# Shaping a minibinder against a cyanobacterial AAA family ATPase

Let us begin with a tyrosine. It sat in a loop just past the end of a β-strand in our target, an AAA family ATPase from Cylindrospermopsis raciborskii, and a 70-residue minibinder approached it with both a helix and a strand.

Here is the target: IESLKPLKEIFEGNEKLFEGLYIHDKWDWSRKFPVIKIDFADGVLKNREELDRRILDLLRKNAERLGVSYESNDIPGKFGTLIGEAVAKYGTRAVVLVDEYDKPILDNIDNPNIAAEMREGLKNLYSV

And here is the starting binder: QFFKSLEELEEYIRERSEEYEGPEYYAKNEEAREAVEVILKYHPDAKIAVDKYGNIEVDIGGTLIIFPPQ

The predicted pose of the binder on its target:
């Protein structure tokens, strides 16, 4: 429940994982959505450069898993392209799940300049 | 529940922190509120909702962006 895993499986339409649960009879499992998962849970990111590299790695992994291109010049462009290509390939809306979005900032709370840079990096990502 | 503005979302977060969820709910959702602020800047017509599990959902038309409670 504190993880995005159930939400991802729900939106991807993986009905069998929910057999016997209340949601099984309440969700339209025939509607399947491409899911882009951005999860900042792993490790401690020490500066803006590490955050940007982690974001790029996350976008790459999602693109590989979905089998789509994400080519562009910067993070917002790559994120937007990933979304657009997923929508085009799957013919449906995309779903973006963002988890642990406070962690890059909280992990650096004692270093105000670094925390501010992490905040700017996240804002850059959200400028899709 | 749907919100028409960032101010309505912020008030909702504050009220739940004071009445039901406490300071932890507000602190975790402050970062989500900031994310929603940026999204609204680039998608002024985005629709914002919060479901019964506390997920903040931002609908920008072709995509649904979800910020779960932390």
């Amino acid at each position: 429940i504190e993880s995005l895993k159930p939400l991802k499986e729900i939106f991807e339409g993986n009905e069998k994982l929910f057999e016997g649960l209340y949601i099984h009879d309440k969700w339209d499992w025939s509607r399947k959505f491409p899911v882009i998962k951005i999860d900042f849970a792993d490790g401690v990111l020490k500066n803006r450069e590490e955050l940007d590299r982690r974001i790029l790695d996350l976008l790459r992994k999602n693109a590989e898993r979905l089998g789509v291109s994400y080519e562009s010049n910067d993070i917002p462009g790559k994120f937007g392209t990933l979304i657009g290509e997923a929508v085009a390939k799957y013919g449906t809306r995309a779903v973006v799940l963002v988890d642990e979005y406070d962690k890059p900032i909280l992990d650096n709370i004692d270093n105000p300049n670094i925390a501010a840079e992490m905040r700017e990096g996240l804002k850059n990502l959200y400028s899709v | 529940q749907f919100f028409k503005s960032l101010e309505e979302l912020e008030e909702y977060i504050r009220e739940r922190s004071e009445e039901y969820e406490g300071p932890e709910y507000y602190a975790k959702n402050e970062e989500a509120r900031e994310a929603v602020e940026v999204i609204l800047k680039y998608h002024p017509d985005a629709k914002i909702a919060v479901d019964k599990y506390g997920n903040i959902e931002v609908d920008i038309g072709g995509t649904l962006i979800i910020f779960p409670p932390q």

Every structure and binding effect I describe was computed, not measured.

That tyrosine was the target's Y101. The binder's third strand paired with the target strand leading up to it, along A94, V96 and V98, while the binder's third helix lay against target Y101, R119 and Y126. Each mutant was made from the best design so far, and mutations always refer to the binder.

## 1. N55->W, I66->A, F67->I and P68->R

This mutant showed greatly reduced predicted binding. In the binder's third strand, I66 had rested against target F11 and L97, F67 against V98, Y101 and Y126, and P68 against L4. N55, in the second strand, had only grazed target L7.

The mutant could not be placed reliably, so we have no new contacts to read. Shrinking neighbouring hydrophobic side chains plausibly hollowed out the interface, though I cannot single out one mutation. The starting design stayed.

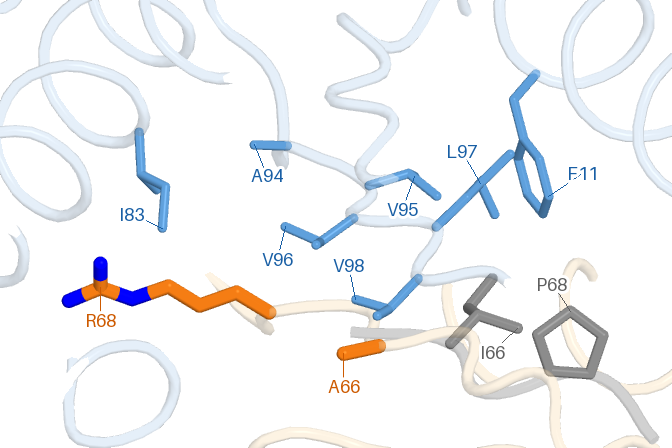
I66->A and P68->R are shown with target F11, L97 and V98, with old side chains in gray, new ones in orange and target residues in blue. Each close-up shows one of several predicted models, with close polar atoms joined by dashes; a bond that most other predictions lack is treated as absent in the text.

## 2. G61->K and G62->L

With these mutations applied, modelled binding was sharply reduced. Both glycines sat in the loop before the binder's third strand, where their backbones hydrogen-bonded to target R93 and A94, respectively. No dependable complex emerged. A lysine near the target's arginine may have been repelled, or the turn may have needed a glycine's flexibility at 61. Neither mutation was kept.

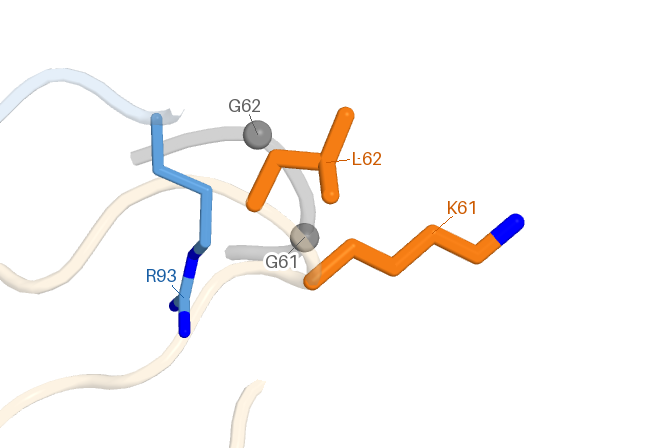
G62->L and G61->K are laid onto the earlier design's pose beside target R93.

## 3. E31->Q and A35->S

This mutant was predicted to be a much weaker binder than the starting design, and was dropped. In the third helix, glutamine at 31 stayed against target Y101 and D102 and reached I105, but gave up the glutamate's salt bridge to R119. Serine at 35 met target Y126, as alanine had. Perhaps burying a hydroxyl against that ring was costly, or glutamine offered too little in exchange for the charge.

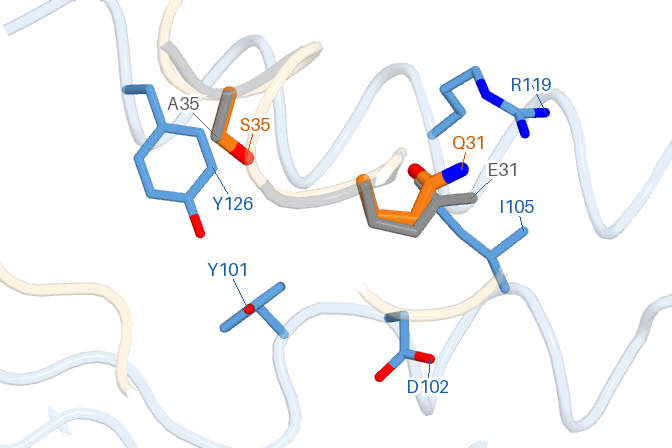
E31->Q and A35->S are shown with target Y101, D102, I105, R119 and Y126.

## 4. E31->I and G62->Y

Introduced into the starting design, this pair produced a gain in predicted binding. Isoleucine at 31 also gave up the salt bridge, but added target I105 and L106 to its neighbours. Tyrosine at 62 kept the backbone bond to target A94 and laid its ring against I83. Nearby, binder T63 gained a hydrogen bond to target A94, while binder G61 lost its bond to R93.

Both mutations covered nonpolar surface, so either might have helped. Both were carried forward.

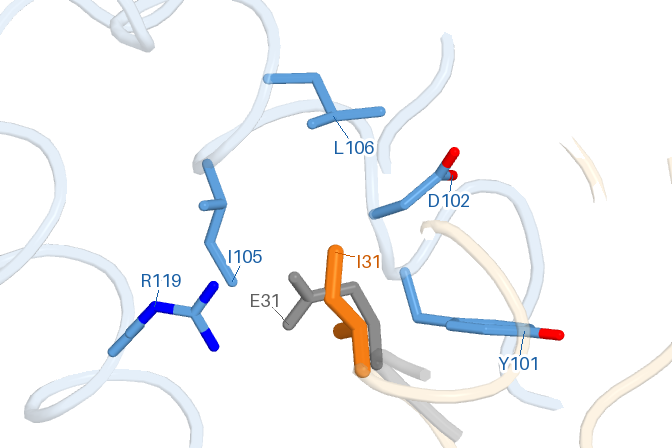
E31->I is shown among target Y101, D102, I105, L106 and R119.

## 5. R16->N and T63->F

This mutant showed improved binding in the prediction and became the best design so far. Position 16, in the first helix, had no lasting contact with the target in either form. In the third strand, phenylalanine at 63 gave up threonine's hydrogen bond but remained against target I83 and A94, a nonpolar patch that probably suited the ring better.

Binder Y42 and I65 also picked up target V128 and V98, respectively, although binder P68 lost its hydrogen bond to Y101.

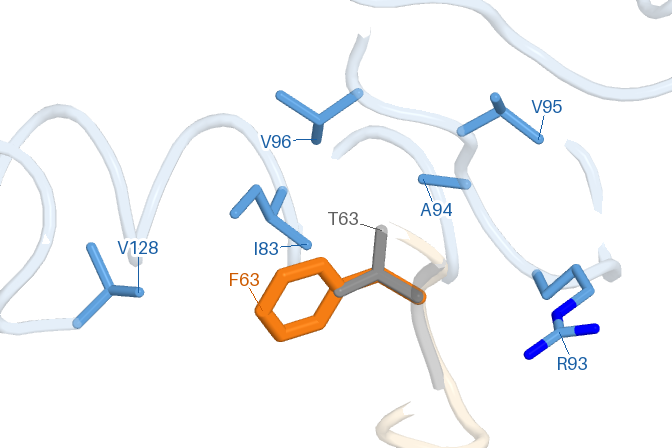
T63->F is shown with target I83, A94, V96 and V128.

## 6. E8->A, P23->F, A27->L and Y42->H

With these mutations applied, computed binding was enhanced, and all were kept. The new residues at 8, 23 and 27, in the first two helices, made no persistent contact with the target. Histidine at 42, in the third helix, retained target S127 but let go of V128.

Those contacts hardly explain the gain, and the effect may have been indirect. Binder Y25 and P68 formed hydrogen bonds to target Y101, and binder E34 formed a salt bridge to target K123.

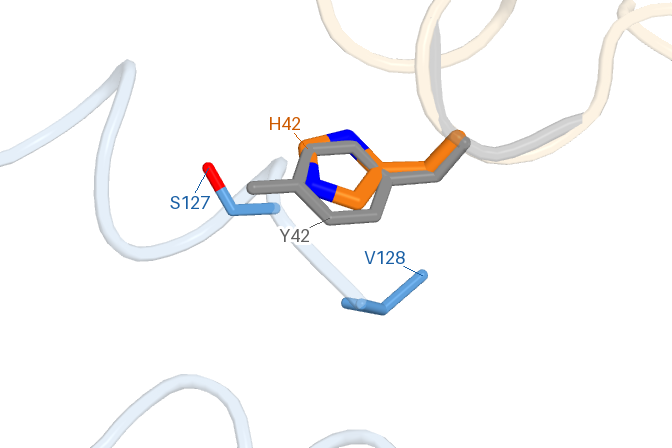
Y42->H is shown beside target S127 and V128.

## 7. E11->K and K28->E

This mutant was no different from the best design so far in predicted binding. Both mutations reversed a charge, in the first and second helices respectively, but neither position engaged the target before or after. Presumably the charges were too far from a partner to matter. They were not carried forward.

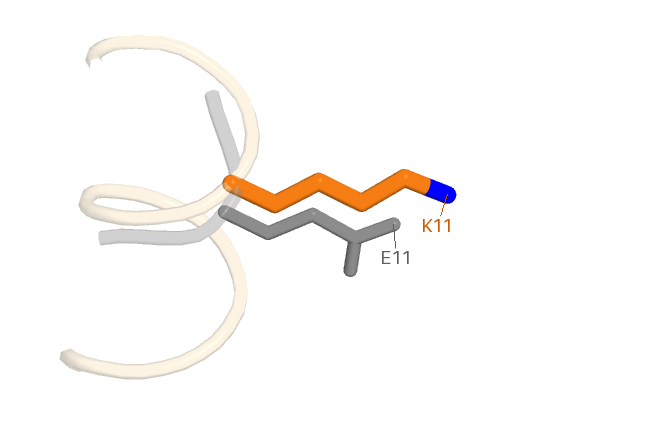
E11->K is shown with no target residue close enough to be drawn.

## 8. A32->G and P68->F

Introduced into the best design so far, these mutations produced a gain in modelled binding, and both stayed. Proline at 68 had offered a backbone hydrogen bond to target Y101. Phenylalanine made backbone bonds with target V98, E100 and Y101, and set its ring among L4, L7 and L97. Meanwhile, glycine at 32, in the third helix, largely withdrew from target Y101.

Proline lacks the amide hydrogen used in strand pairing, so it is tempting to credit its replacement. But the mutations came together, and the room left by glycine may also have mattered.

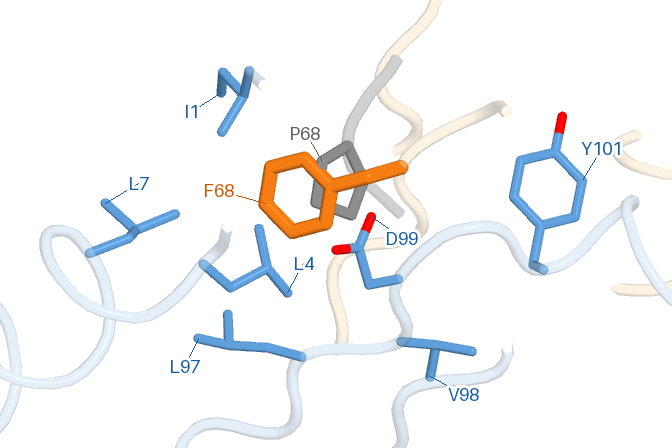
P68->F is shown with target L4, L7, L97, V98 and Y101.

## 9. A35->G, I56->L, L64->R and F67->M

This mutant showed essentially unchanged predicted binding and was set aside. Glycine at 35 only brushed target Y126, and methionine at 67 held Y101 and Y126 but lost V98. Position 56 remained marginal. Arginine at 64 preserved the strand pairing and reached target F11, R93 and V95, at the price of bringing positive charges together. Gains and losses may have cancelled.

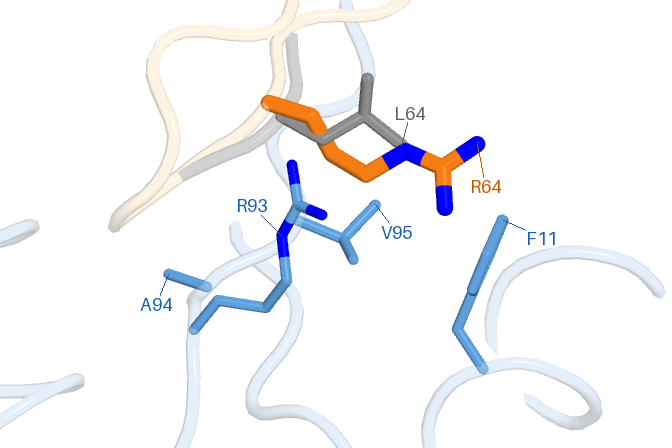
L64->R is shown with target F11, R93, A94 and V95.

## 10. L64->F and I65->V

With this pair applied, expected binding was maintained. Phenylalanine at 64 leaned on target R93 and kept the backbone bonds to A94 and V96. The shorter valine at 65 held target V96 but no longer reached V98. I would infer that position 64 contributed mainly through its backbone, since leucine, arginine and phenylalanine had all been accommodated. Neither mutation was retained.

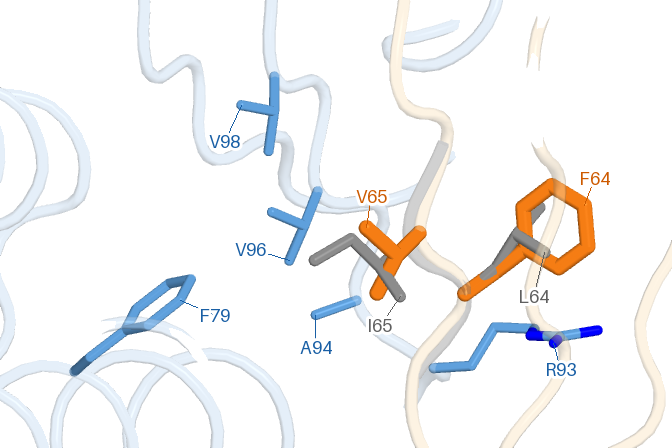
L64->F and I65->V are shown with target F79, R93, A94, V96 and V98.

## 11. I31->R and I65->K

This mutant was a far weaker binder in the prediction, and was discarded. Arginine at 31 formed a salt bridge with target D102, but lost Y101 and L106 and came close to the positive R119. Lysine at 65 made backbone bonds with target V96 and V98 in place of isoleucine's side-chain contacts, and the whole binder shifted.

A charge facing valines has nothing to replace the water it sheds. That cost, or repulsion at 31, probably outweighed the new salt bridge.

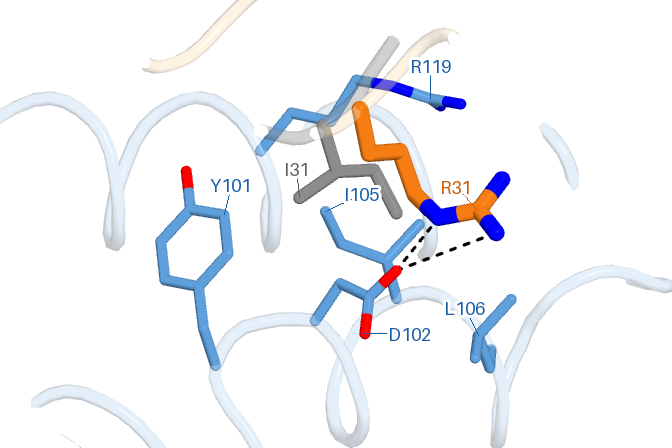
I31->R is shown among target Y101, D102, I105, L106 and R119.

## 12. V38->Q, I65->V, F67->T and F68->V

Together, these mutations produced a large loss in computed binding, and none was kept. Threonine at 67 exchanged an aromatic fit against target V98, Y101 and Y126 for hydrogen bonds to V98, D99 and E100. Valine at 68 left the target's L4, L7 and L97 for Y101, valine at 65 now met L97, and glutamine at 38, in the third helix, lost S127.

The binder's strand appears to have slipped along its partner. Notice that new hydrogen bonds did not rescue it.

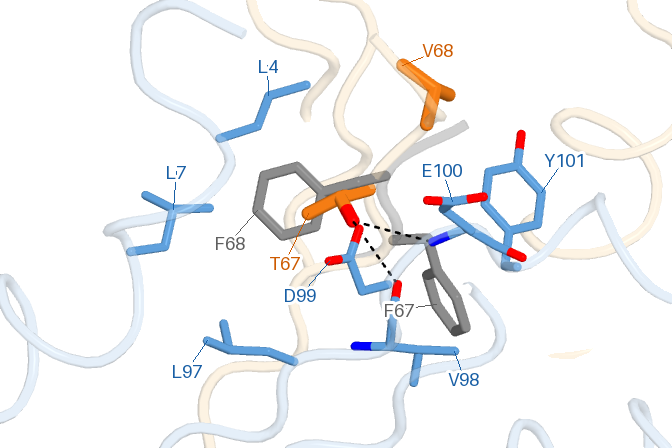
F68->V and F67->T are shown with target L4, L7 and the stretch from L97 to Y101.

## 13. I31->V and F68->M

This mutant showed about the same predicted binding as the best design so far, which stayed in place. Valine at 31 lost target L106 but kept Y101, D102 and I105. Methionine at 68 preserved the backbone bonds and occupied the same patch of target leucines. In each place, one nonpolar side chain apparently stood in for another.

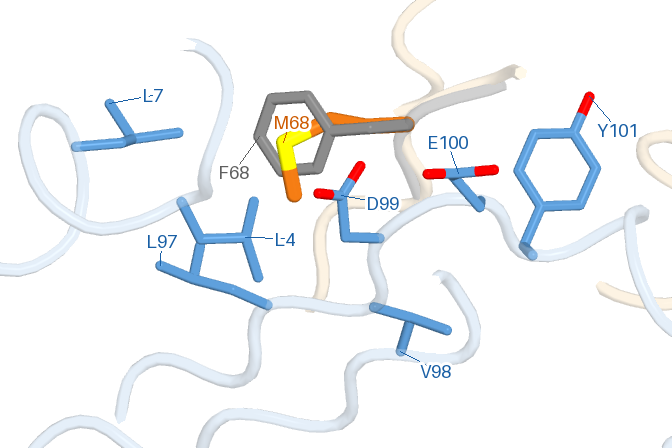
F68->M is shown with target L4, L7, L97, D99 and Y101.

## 14. D59->Y and F63->M

With these mutations applied, modelled binding fell steeply, and the pair was dropped. D59, in the binder's second strand, had formed a salt bridge with target R93, while F63 had covered target I83 and A94. The mutant's position on the target was too uncertain to interpret. Losing the charge pair is a plausible cause, but so is losing the ring at 63.

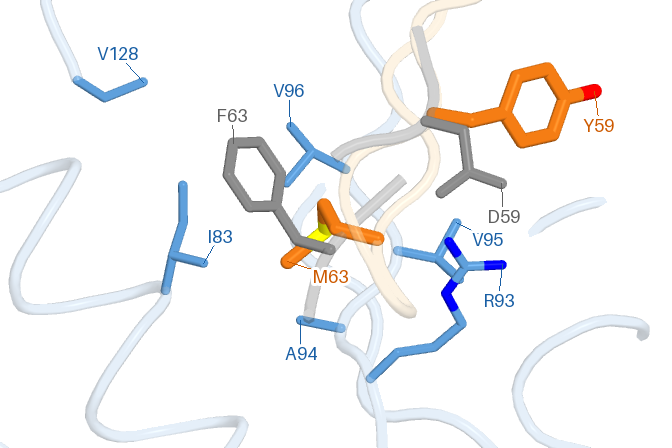
F63->M and D59->Y are laid onto the earlier design's pose near target I83, R93 and A94.

## 15. G61->F and I66->D

This mutant was predicted to bind far more weakly than the best design so far, and it found no trustworthy arrangement on the target. Binder I66 had lain against target F11 and L97, an unwelcoming place for a carboxylate. Binder G61 had hydrogen-bonded to target R93, and a bulky ring may have strained that turn. Either could explain the loss, and neither was kept.

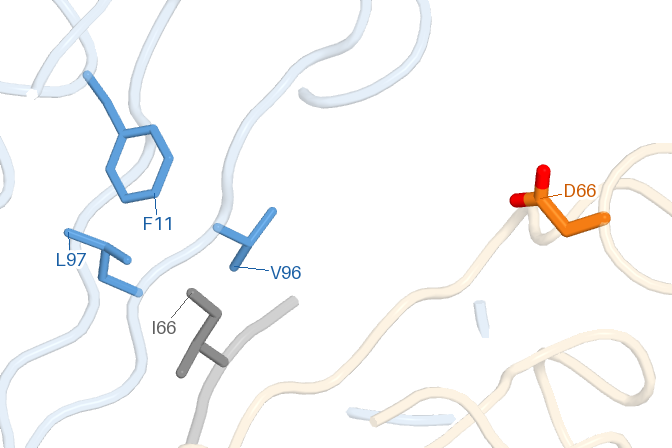
I66->D is laid onto the earlier design's pose near target F11, V96 and L97.

## 16. D59->Q and Y62->S

Introduced into the best design so far, this pair produced a large loss in predicted binding and was rejected. Neutral glutamine at 59 scarcely reached target R93, so the salt bridge was gone. Serine at 62 kept the backbone bond to target A94 but lost I83. Backbone pairing alone seemed insufficient at this end of the strand, which probably needed the acid, the ring or both.

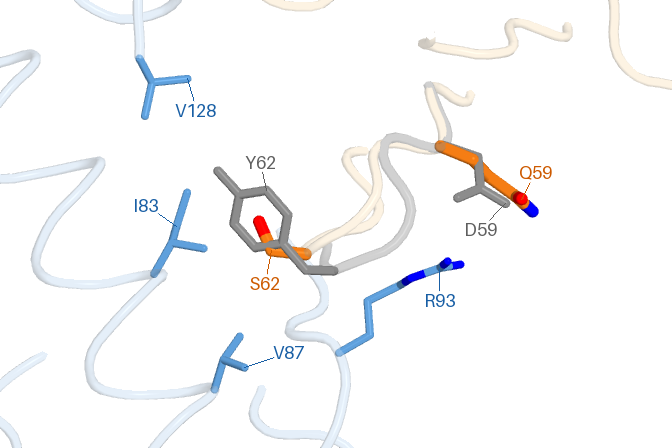
Y62->S and D59->Q are shown with target I83, V87, R93 and V128.

## 17. I31->E and F68->P

This mutant showed roughly unchanged binding in the prediction, and was not adopted. Both mutations restored starting residues. Glutamate at 31 lost target I105 and L106 and sat near the negative D102. Proline at 68 lost target L7, L97 and the pairing with V98 and E100.

Elsewhere, binder N29 gained a hydrogen bond to target Y101, and binder E34 a salt bridge to K123. These may have compensated, but the contacts do not fully explain the result. The earlier gains may have owed something to the accompanying mutations, G62->Y and A32->G.

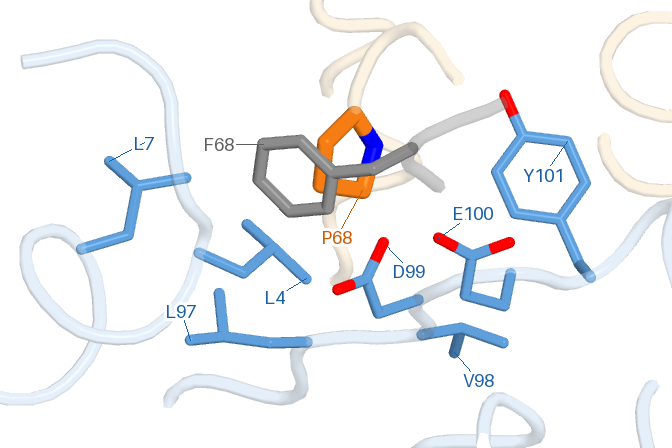
F68->P is shown with target L4, L7 and the stretch from L97 to Y101.

## What this target wanted

The best design overall was mutant 8, predicted to bind far better than the start, with a confidently modelled interface. It carried E8->A, R16->N, P23->F, A27->L, E31->I, A32->G, Y42->H, G62->Y, T63->F and P68->F.

Here is its sequence: QFFKSLEALEEYIRENSEEYEGFEYYLKNEIGREAVEVILKHHPDAKIAVDKYGNIEVDIGYFLIIFFPQ

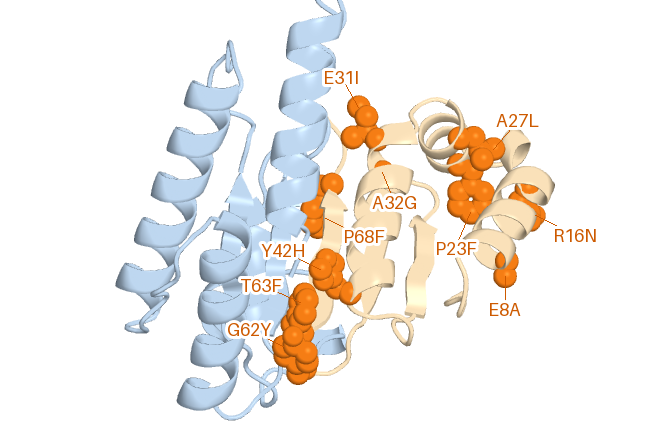
The whole final complex is shown with the target in pale blue, the binder in pale orange and the side chains that differ from the start as orange spheres.

So what should you take away? The predictions favored a binder strand paired with the target from A94 onward and lined with hydrophobic side chains. That meant aromatic rings at binder 62 and 63 over target I83, an aliphatic residue at 65 against V96, isoleucine at 66 against F11 and L97, and a large nonpolar residue at 67 against Y101 and Y126. They also favored an acid at binder 59 facing target R93, and glycine at 61. Alongside, the binder's third helix offered E34 to target R119, and A35 and V38 to Y126.

Binder positions 31, 64 and 68 each accepted several side chains, although the best design had nonpolar ones throughout. The predictions disfavored mutants that put charges at 65 or 66, removed the acid at 59, or shrank several of the strand's hydrophobic residues together. Because mutations always came in groups, treat each preference as an inference.